Client: The target is an anti-sigma factor antagonist from Streptomycetaceae.

Target sequence: MHTLSVAITRQHDTVVLHPRGDVDHDSAPALTGVLEELDQSWRSLAVDLSSVPFMDSAGLHALLSLERRCRDRGVPLTLTGVGEQPGRLLELVGLAEFFTVAG

Starting nanobody: QLQLQESGPGLVKPSETLSLTCTVSGGSVSSPAYLFGWIRQPPGKGLEWIGHIFDGRFTKYNPSLENRVTISVDTSKNQFSLKLSSVTAADTAVYYCARLRIIDVFRGRVEVDYRGQGTLVTVSS

Predicted complex (target, then binder):
Amino acid sequence: MHTLSVAITRQHDTVVLHPRGDVDHDSAPALTGVLEELDQSWRSLAVDLSSVPFMDSAGLHALLSLERRCRDRGVPLTLTGVGEQPGRLLELVGLAEFFTVAG
Amino acid sequence: QLQLQESGPGLVKPSETLSLTCTVSGGSVSSPAYLFGWIRQPPGKGLEWIGHIFDGRFTKYNPSLENRVTISVDTSKNQFSLKLSSVTAADTAVYYCARLRIIDVFRGRVEVDYRGQGTLVTVSS
Repeated sequence: MHTLSVAITRQHDTVVLHPRGDVDHDSAPALTGVLEELDQSWRSLAVDLSSVPFMDSAGLHALLSLERRCRDRGVPLTLTGVGEQPGRLLELVGLAEFFTVAG
Repeated sequence: QLQLQESGPGLVKPSETLSLTCTVSGGSVSSPAYLFGWIRQPPGKGLEWIGHIFDGRFTKYNPSLENRVTISVDTSKNQFSLKLSSVTAADTAVYYCARLRIIDVFRGRVEVDYRGQGTLVTVSS
């Protein structure tokens, strides 16, 4: 039903997640599960949403889960490439100012 | 099965704060994929969205009411609440608590998924 792939790139202490596809109820576990594959050496996380054309509220919950894990580790989370649909969803549910958004 | 029940005073004096509680059973008020919120229907008028809370902590309010509205959650009691300050007779309505689902992100449209029976609140001296 869903197709989501998550590529991981790394620059020094920063890990960047590159989900490609919709992030919704069916696919969100693939995004959150990726942290379990990472070692403990990273000190910053970014999520590049530029290839994510659609999210629903379950997808937002996945982003909140990533943020909580970063906060628990004392490292920053940044969202990049937020498209129109995910951006409007963030506004609609009251998350417009919660995440750090770059670029 | 999910059930929602409103409770609170049916009569509120002008300038005071309207305060309602919604008790959720058969599901969690902090369920991660859902919005919980309040809508109202003034006499002879259509439904008006008041606001909602996402993930038990992120709120969004109707711009026409936002300076007077607070929605909050008590997860230990599986409840969420509405406070509407500085009420006038225009705030007389049947108030419903609801679980909402987003149907059109671009138009900002939400749909009532589950709703309480409603409670009439009259603002009167």

Consultant: Every structure and binding outcome discussed here is computed, not measured.

Client: What does L35M/F54V do to the nanobody?

Consultant: Predicted affinity decreases sharply. M35 keeps the old leucine's contact with target V93. F54 lies against target S57, L60, V93 and L95, whereas valine reaches only V93, probably leaving this largely hydrophobic patch underfilled.

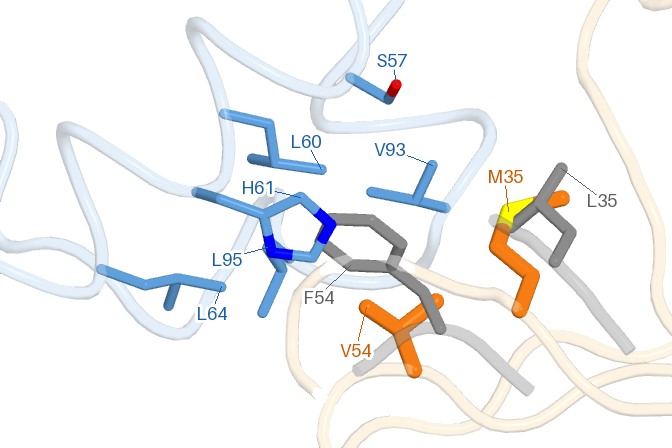
F54V and L35M near target S57, L60, V93 and L95, with old side chains gray, new ones orange and target residues blue. These views use one predicted model apiece and draw its polar contacts as dashes; the description keeps to bonds found in a majority of the models.

Client: And F54I/I102M?

Consultant: The modelled interface deteriorates severely. In the template, F54 covers that patch and I102 rests on target L92. The variant cannot be placed reliably, so its contacts offer no explanation.

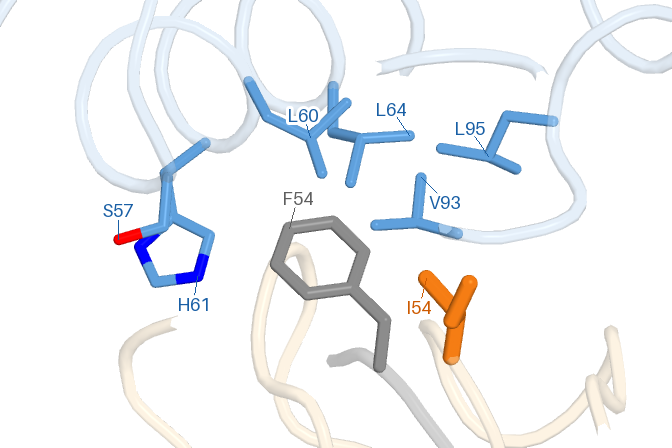
F54I beside target L60, V93 and L95.

Client: What about H52V/F54W?

Consultant: Predicted affinity decreases steeply, and the binding orientation is uncertain. Valine's side chain cannot reproduce H52's hydrogen bond to the backbone of target L92, and tryptophan may be too bulky at 54, but both reasons are inferences.

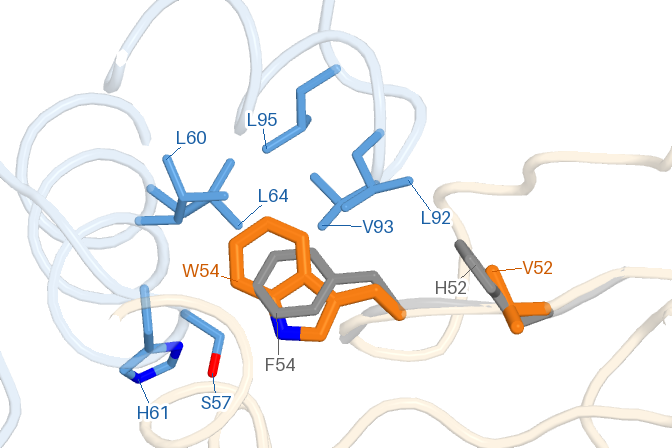
F54W and H52V, laid onto the template's pose, near target L60, L92 and V93.

Client: How does F58L/K60S fare?

Consultant: The modelled interface deteriorates greatly. The template's F58 contacts target L64, L95 and F98, while its K60 hydrogen-bonds to the backbone of target E91. No dependable arrangement emerges to show what their replacements do.

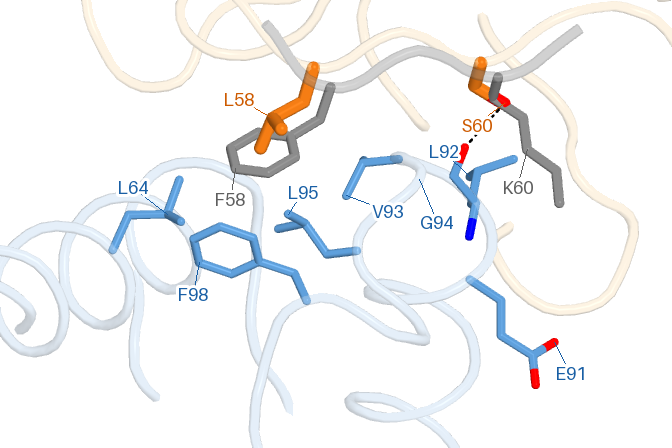
F58L and K60S with target L64, E91, L95 and F98.

Client: What happens with P32Y/Y34T, in CDR1?

Consultant: Predicted affinity is about the same, so the template stays. Y32 keeps proline's contact with target H61, packs against target A58 and hydrogen-bonds to its backbone. Position 34 hardly engages either way, and binder L35 loses target V93, perhaps offsetting the additions.

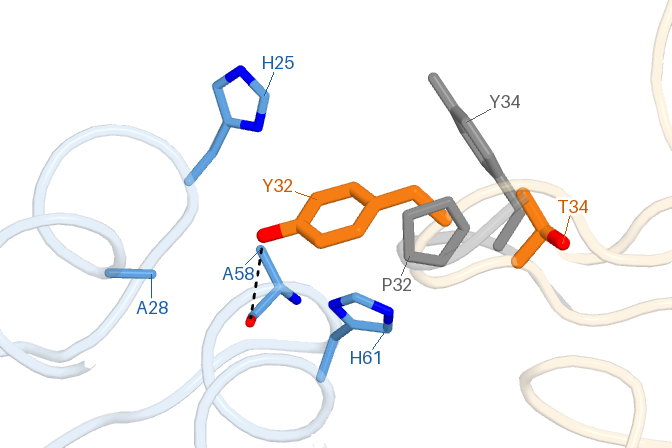
P32Y and Y34T near target A58 and H61.

Client: And L35F/R57K?

Consultant: Predicted affinity decreases. Binder R57 sits near the like-charged target R71, while K57 makes no stable contact. F35 adds target S57 to leucine's contact with V93, but binder A33 loses target A58. These changes do not clearly explain the decline.

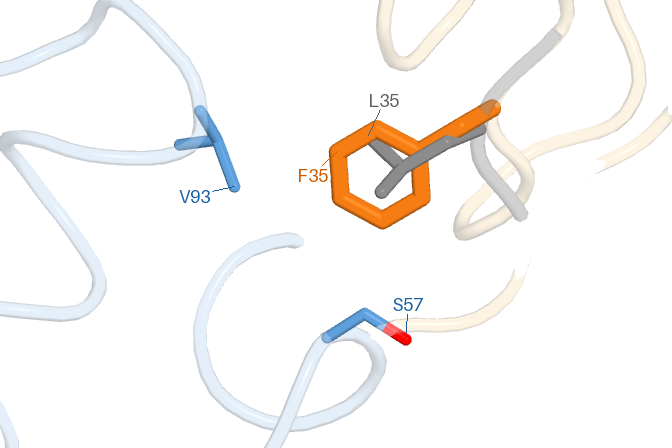
L35F beside target S57 and V93.

Client: What does F54V/F58H give?

Consultant: A large decrease in predicted affinity. Position 54 gives up target S57 and L60, position 58 gives up target L64, and binder A33 loses its backbone hydrogen bond to target S57. Reduced hydrophobic coverage is a likely cause.

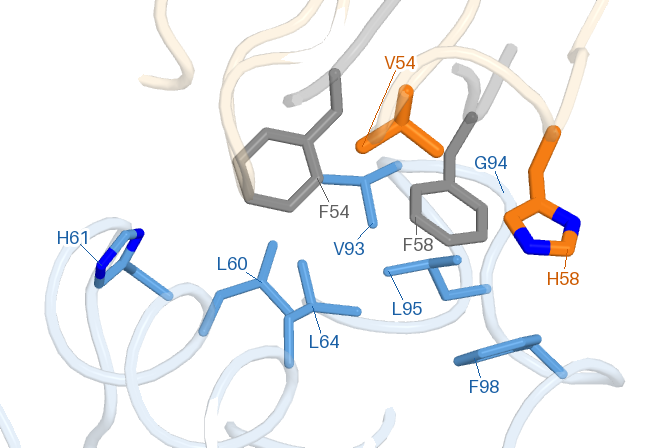
F54V and F58H near target L60, L64, L95 and F98.

Client: What about Y34Q/F58G?

Consultant: The modelled interface improves, and this becomes the template. Glycine only grazes target V93, G94 and L95, and Q34 has no lasting contact where tyrosine brushed target S57. Binder D55 now packs against target H61, and binder A33 against S57, but other contacts disappear, leaving the gain unexplained.

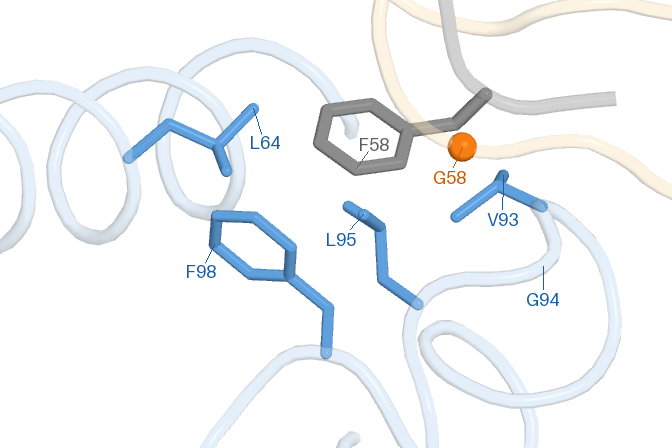
F58G with target L64, G94, L95 and F98.

Client: How does K60Y/F106Q compare with that?

Consultant: Predicted affinity decreases sharply. In this template K60 forms a salt bridge with target E91, which tyrosine trades for contact with L92. F106 spans target E84, Q85 and R88, while glutamine keeps only Q85. Either loss could matter.

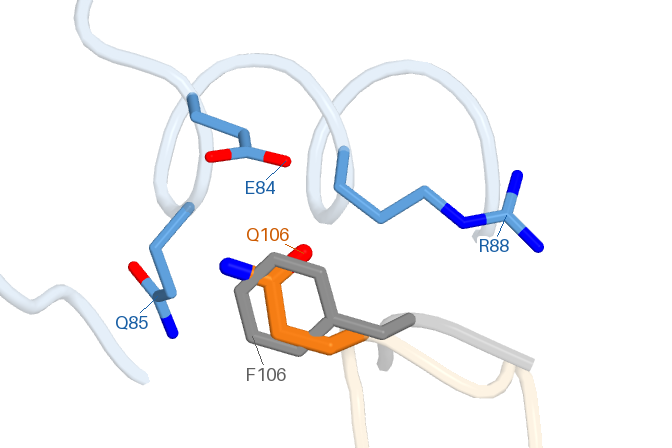
F106Q beside target E84, Q85 and R88.

Client: And A33Y/D104E?

Consultant: The modelled interface deteriorates substantially. Alanine touches target S57, and tyrosine extends to A58 and H61 as well. E104 loses only a faint contact with target L92. The contacts leave the cause unclear, though position 33 may have little room.

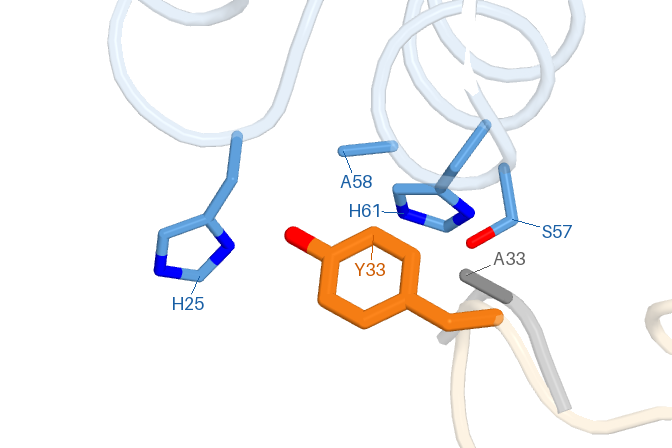
A33Y near target S57, A58 and H61.

Client: What comes of P32I/F106N?

Consultant: Predicted affinity decreases. I32 meets target H61 as proline does. N106 still touches target R88 but loses E84, Q85 and the backbone hydrogen bond to R88, which may contribute.

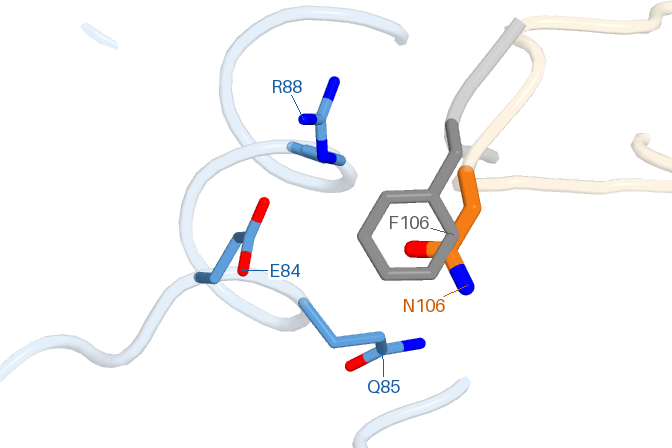
F106N with target E84, Q85 and R88.

Client: What about F54L/F106Y?

Consultant: The modelled interface deteriorates severely. Y106 preserves phenylalanine's contacts, whereas L54 holds target L60 and V93 but loses S57, L64 and L95. That points to position 54, where hydrophobicity alone seems insufficient without the ring's reach.

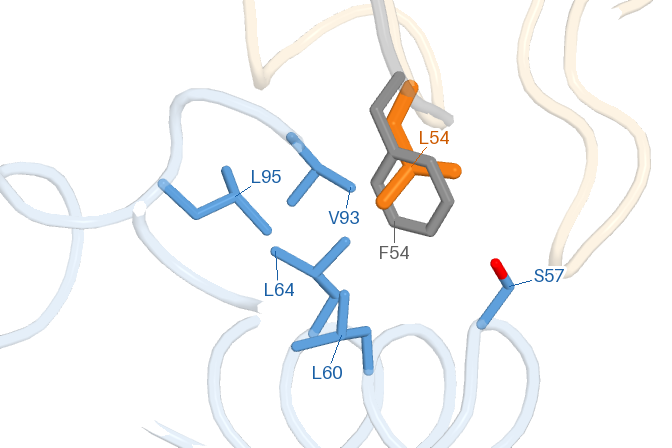
F54L among target S57, L60, L64, V93 and L95.

Client: And D55E/G58F?

Consultant: Predicted affinity increases, making this the template. The restored F58 again covers target L64, L95 and F98, nonpolar partners suited to an aromatic ring. E55 keeps aspartate's hydrogen bond to target H61 but leaves L64, and binder A33 regains its backbone bond to target S57. Neither substitution can take sole credit.

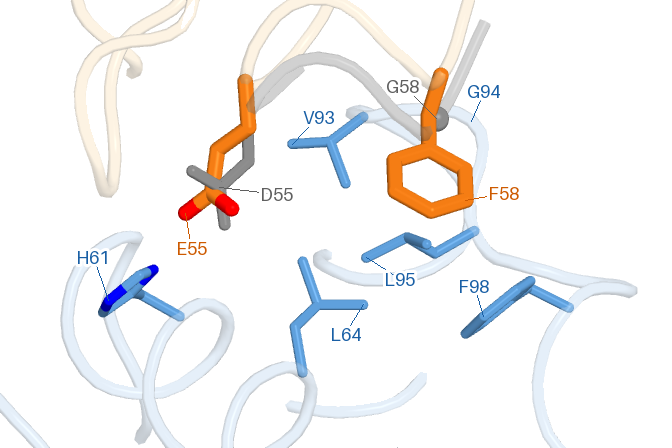
G58F and D55E near target H61, L64, L95 and F98.

Client: How does T59L/F106N do?

Consultant: The modelled interface holds roughly level, and the template is retained. Either residue at 59 merely skims target V93 and G94. N106 exchanges packing against target E84, Q85 and R88 for hydrogen bonds to R88, which may compensate here and are absent in the earlier asparagine variant.

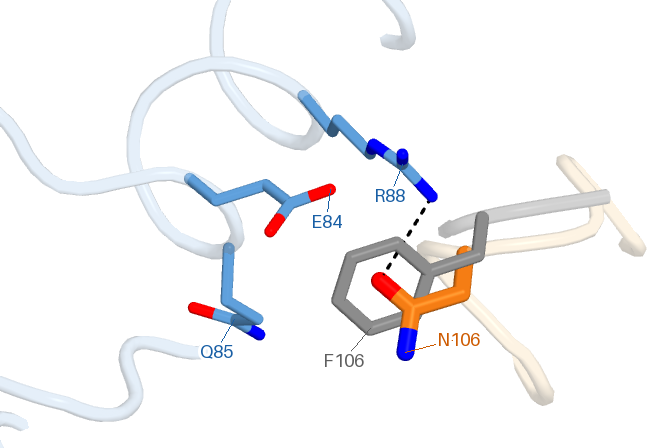
F106N alongside target E84, Q85 and R88.

Client: What about F106I/V112P?

Consultant: The modelled interface improves, and both substitutions enter the template. Isoleucine keeps the contacts with target E84, Q85 and R88, plausibly along their nonpolar stems. Position 112 has no stable target contact before or after, though proline might shape CDR3. Binder K60 gains packing against target E91, and binder V110 against target L92, so the benefit may be indirect.

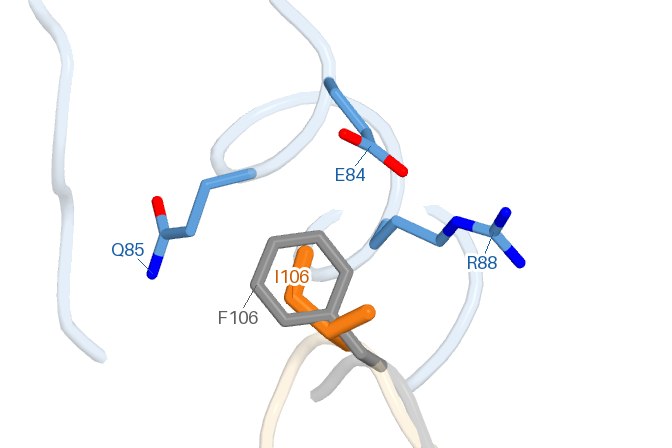
F106I beside target E84, Q85 and R88.

Client: And P32T/F54N?

Consultant: Predicted affinity decreases greatly. T32 maintains the contact with target H61, but N54 retains only V93 of the target patch beneath the ring. A small polar amide probably suits that surface poorly. Binder A33 also loses its hydrogen bond to target S57.

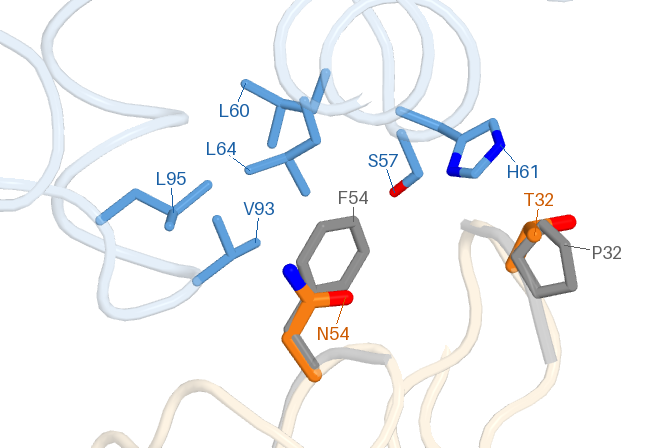
F54N and P32T near target S57, L60, H61 and V93.

Client: What does A33G/I106Y do?

Consultant: Predicted affinity is essentially unchanged, and the template stands. Glycine loses alanine's packing but keeps the backbone hydrogen bond to target S57, which needs no side chain. Y106 covers the same target residues as isoleucine and adds a backbone hydrogen bond to R88.

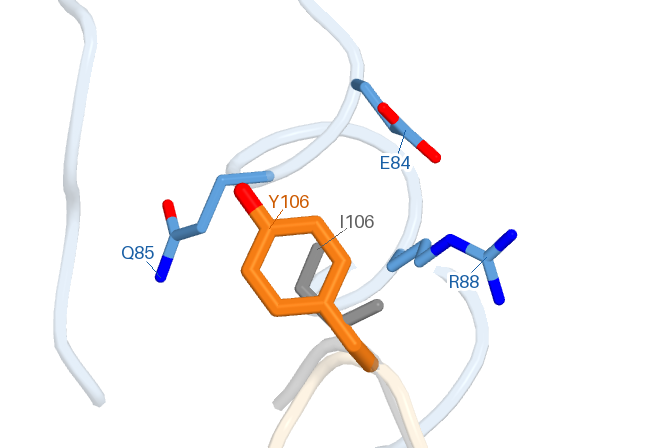
I106Y with target E84, Q85 and R88.

Client: And A33L/V105G?

Consultant: The modelled interface deteriorates sharply. L33 reaches target A58 and H61 but forfeits the hydrogen bond to S57. G105 replaces valine's packing against target Q85, R88 and L89 with a backbone bond to Q85. Crowding at 33 and lost packing at 105 are both plausible causes.

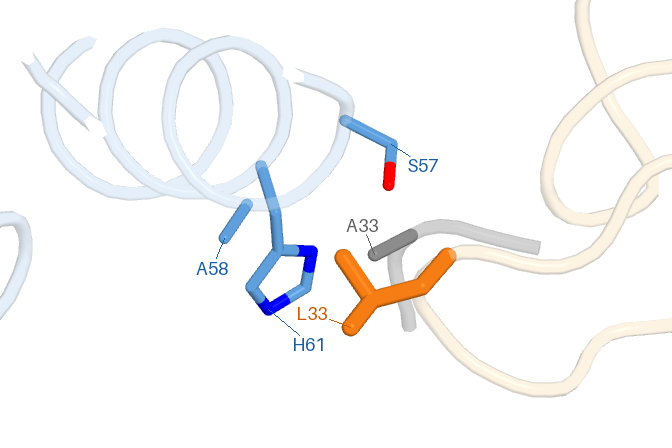
A33L near target S57, A58 and H61.

Client: Which design ranks highest overall?

Consultant: The one carrying Y34Q/D55E/F106I/V112P relative to the start. Its predicted affinity is far higher, and its interface is modelled with confidence.

Final sequence: QLQLQESGPGLVKPSETLSLTCTVSGGSVSSPAQLFGWIRQPPGKGLEWIGHIFEGRFTKYNPSLENRVTISVDTSKNQFSLKLSSVTAADTAVYYCARLRIIDVIRGRVEPDYRGQGTLVTVSS

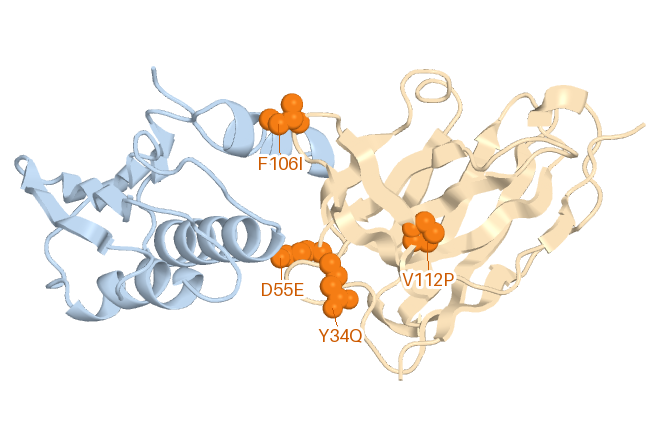
The final complex, with the target pale blue, the binder pale orange and side chains that differ from the start as orange spheres.

Client: What does this target want from a binder?

Consultant: The predictions favor hydrophobic coverage of target L60, L64, V93, L95 and F98 by CDR2. Binder F54 appears central: every variant replacing it fares far worse, although each carries a second substitution. F58 extends that coverage but seems less essential, since one improved variant has glycine there.

Around this core, the best model places polar partners: binder E55 bonds to target H61, while binder H52 and K60 bond to the target backbone at L92 and E91. Aliphatic I102, V105, I106 and V110 in CDR3 line the target's helical stretch from E84 to L92. Position 106 also accommodates tyrosine or asparagine in some combinations.

The predictions favor a small residue at binder position 33, with its backbone bonded to target S57. With the caution that substitutions come in pairs, they argue against adding bulk there, removing the side chain at 105, replacing K60 and, above all, replacing F54.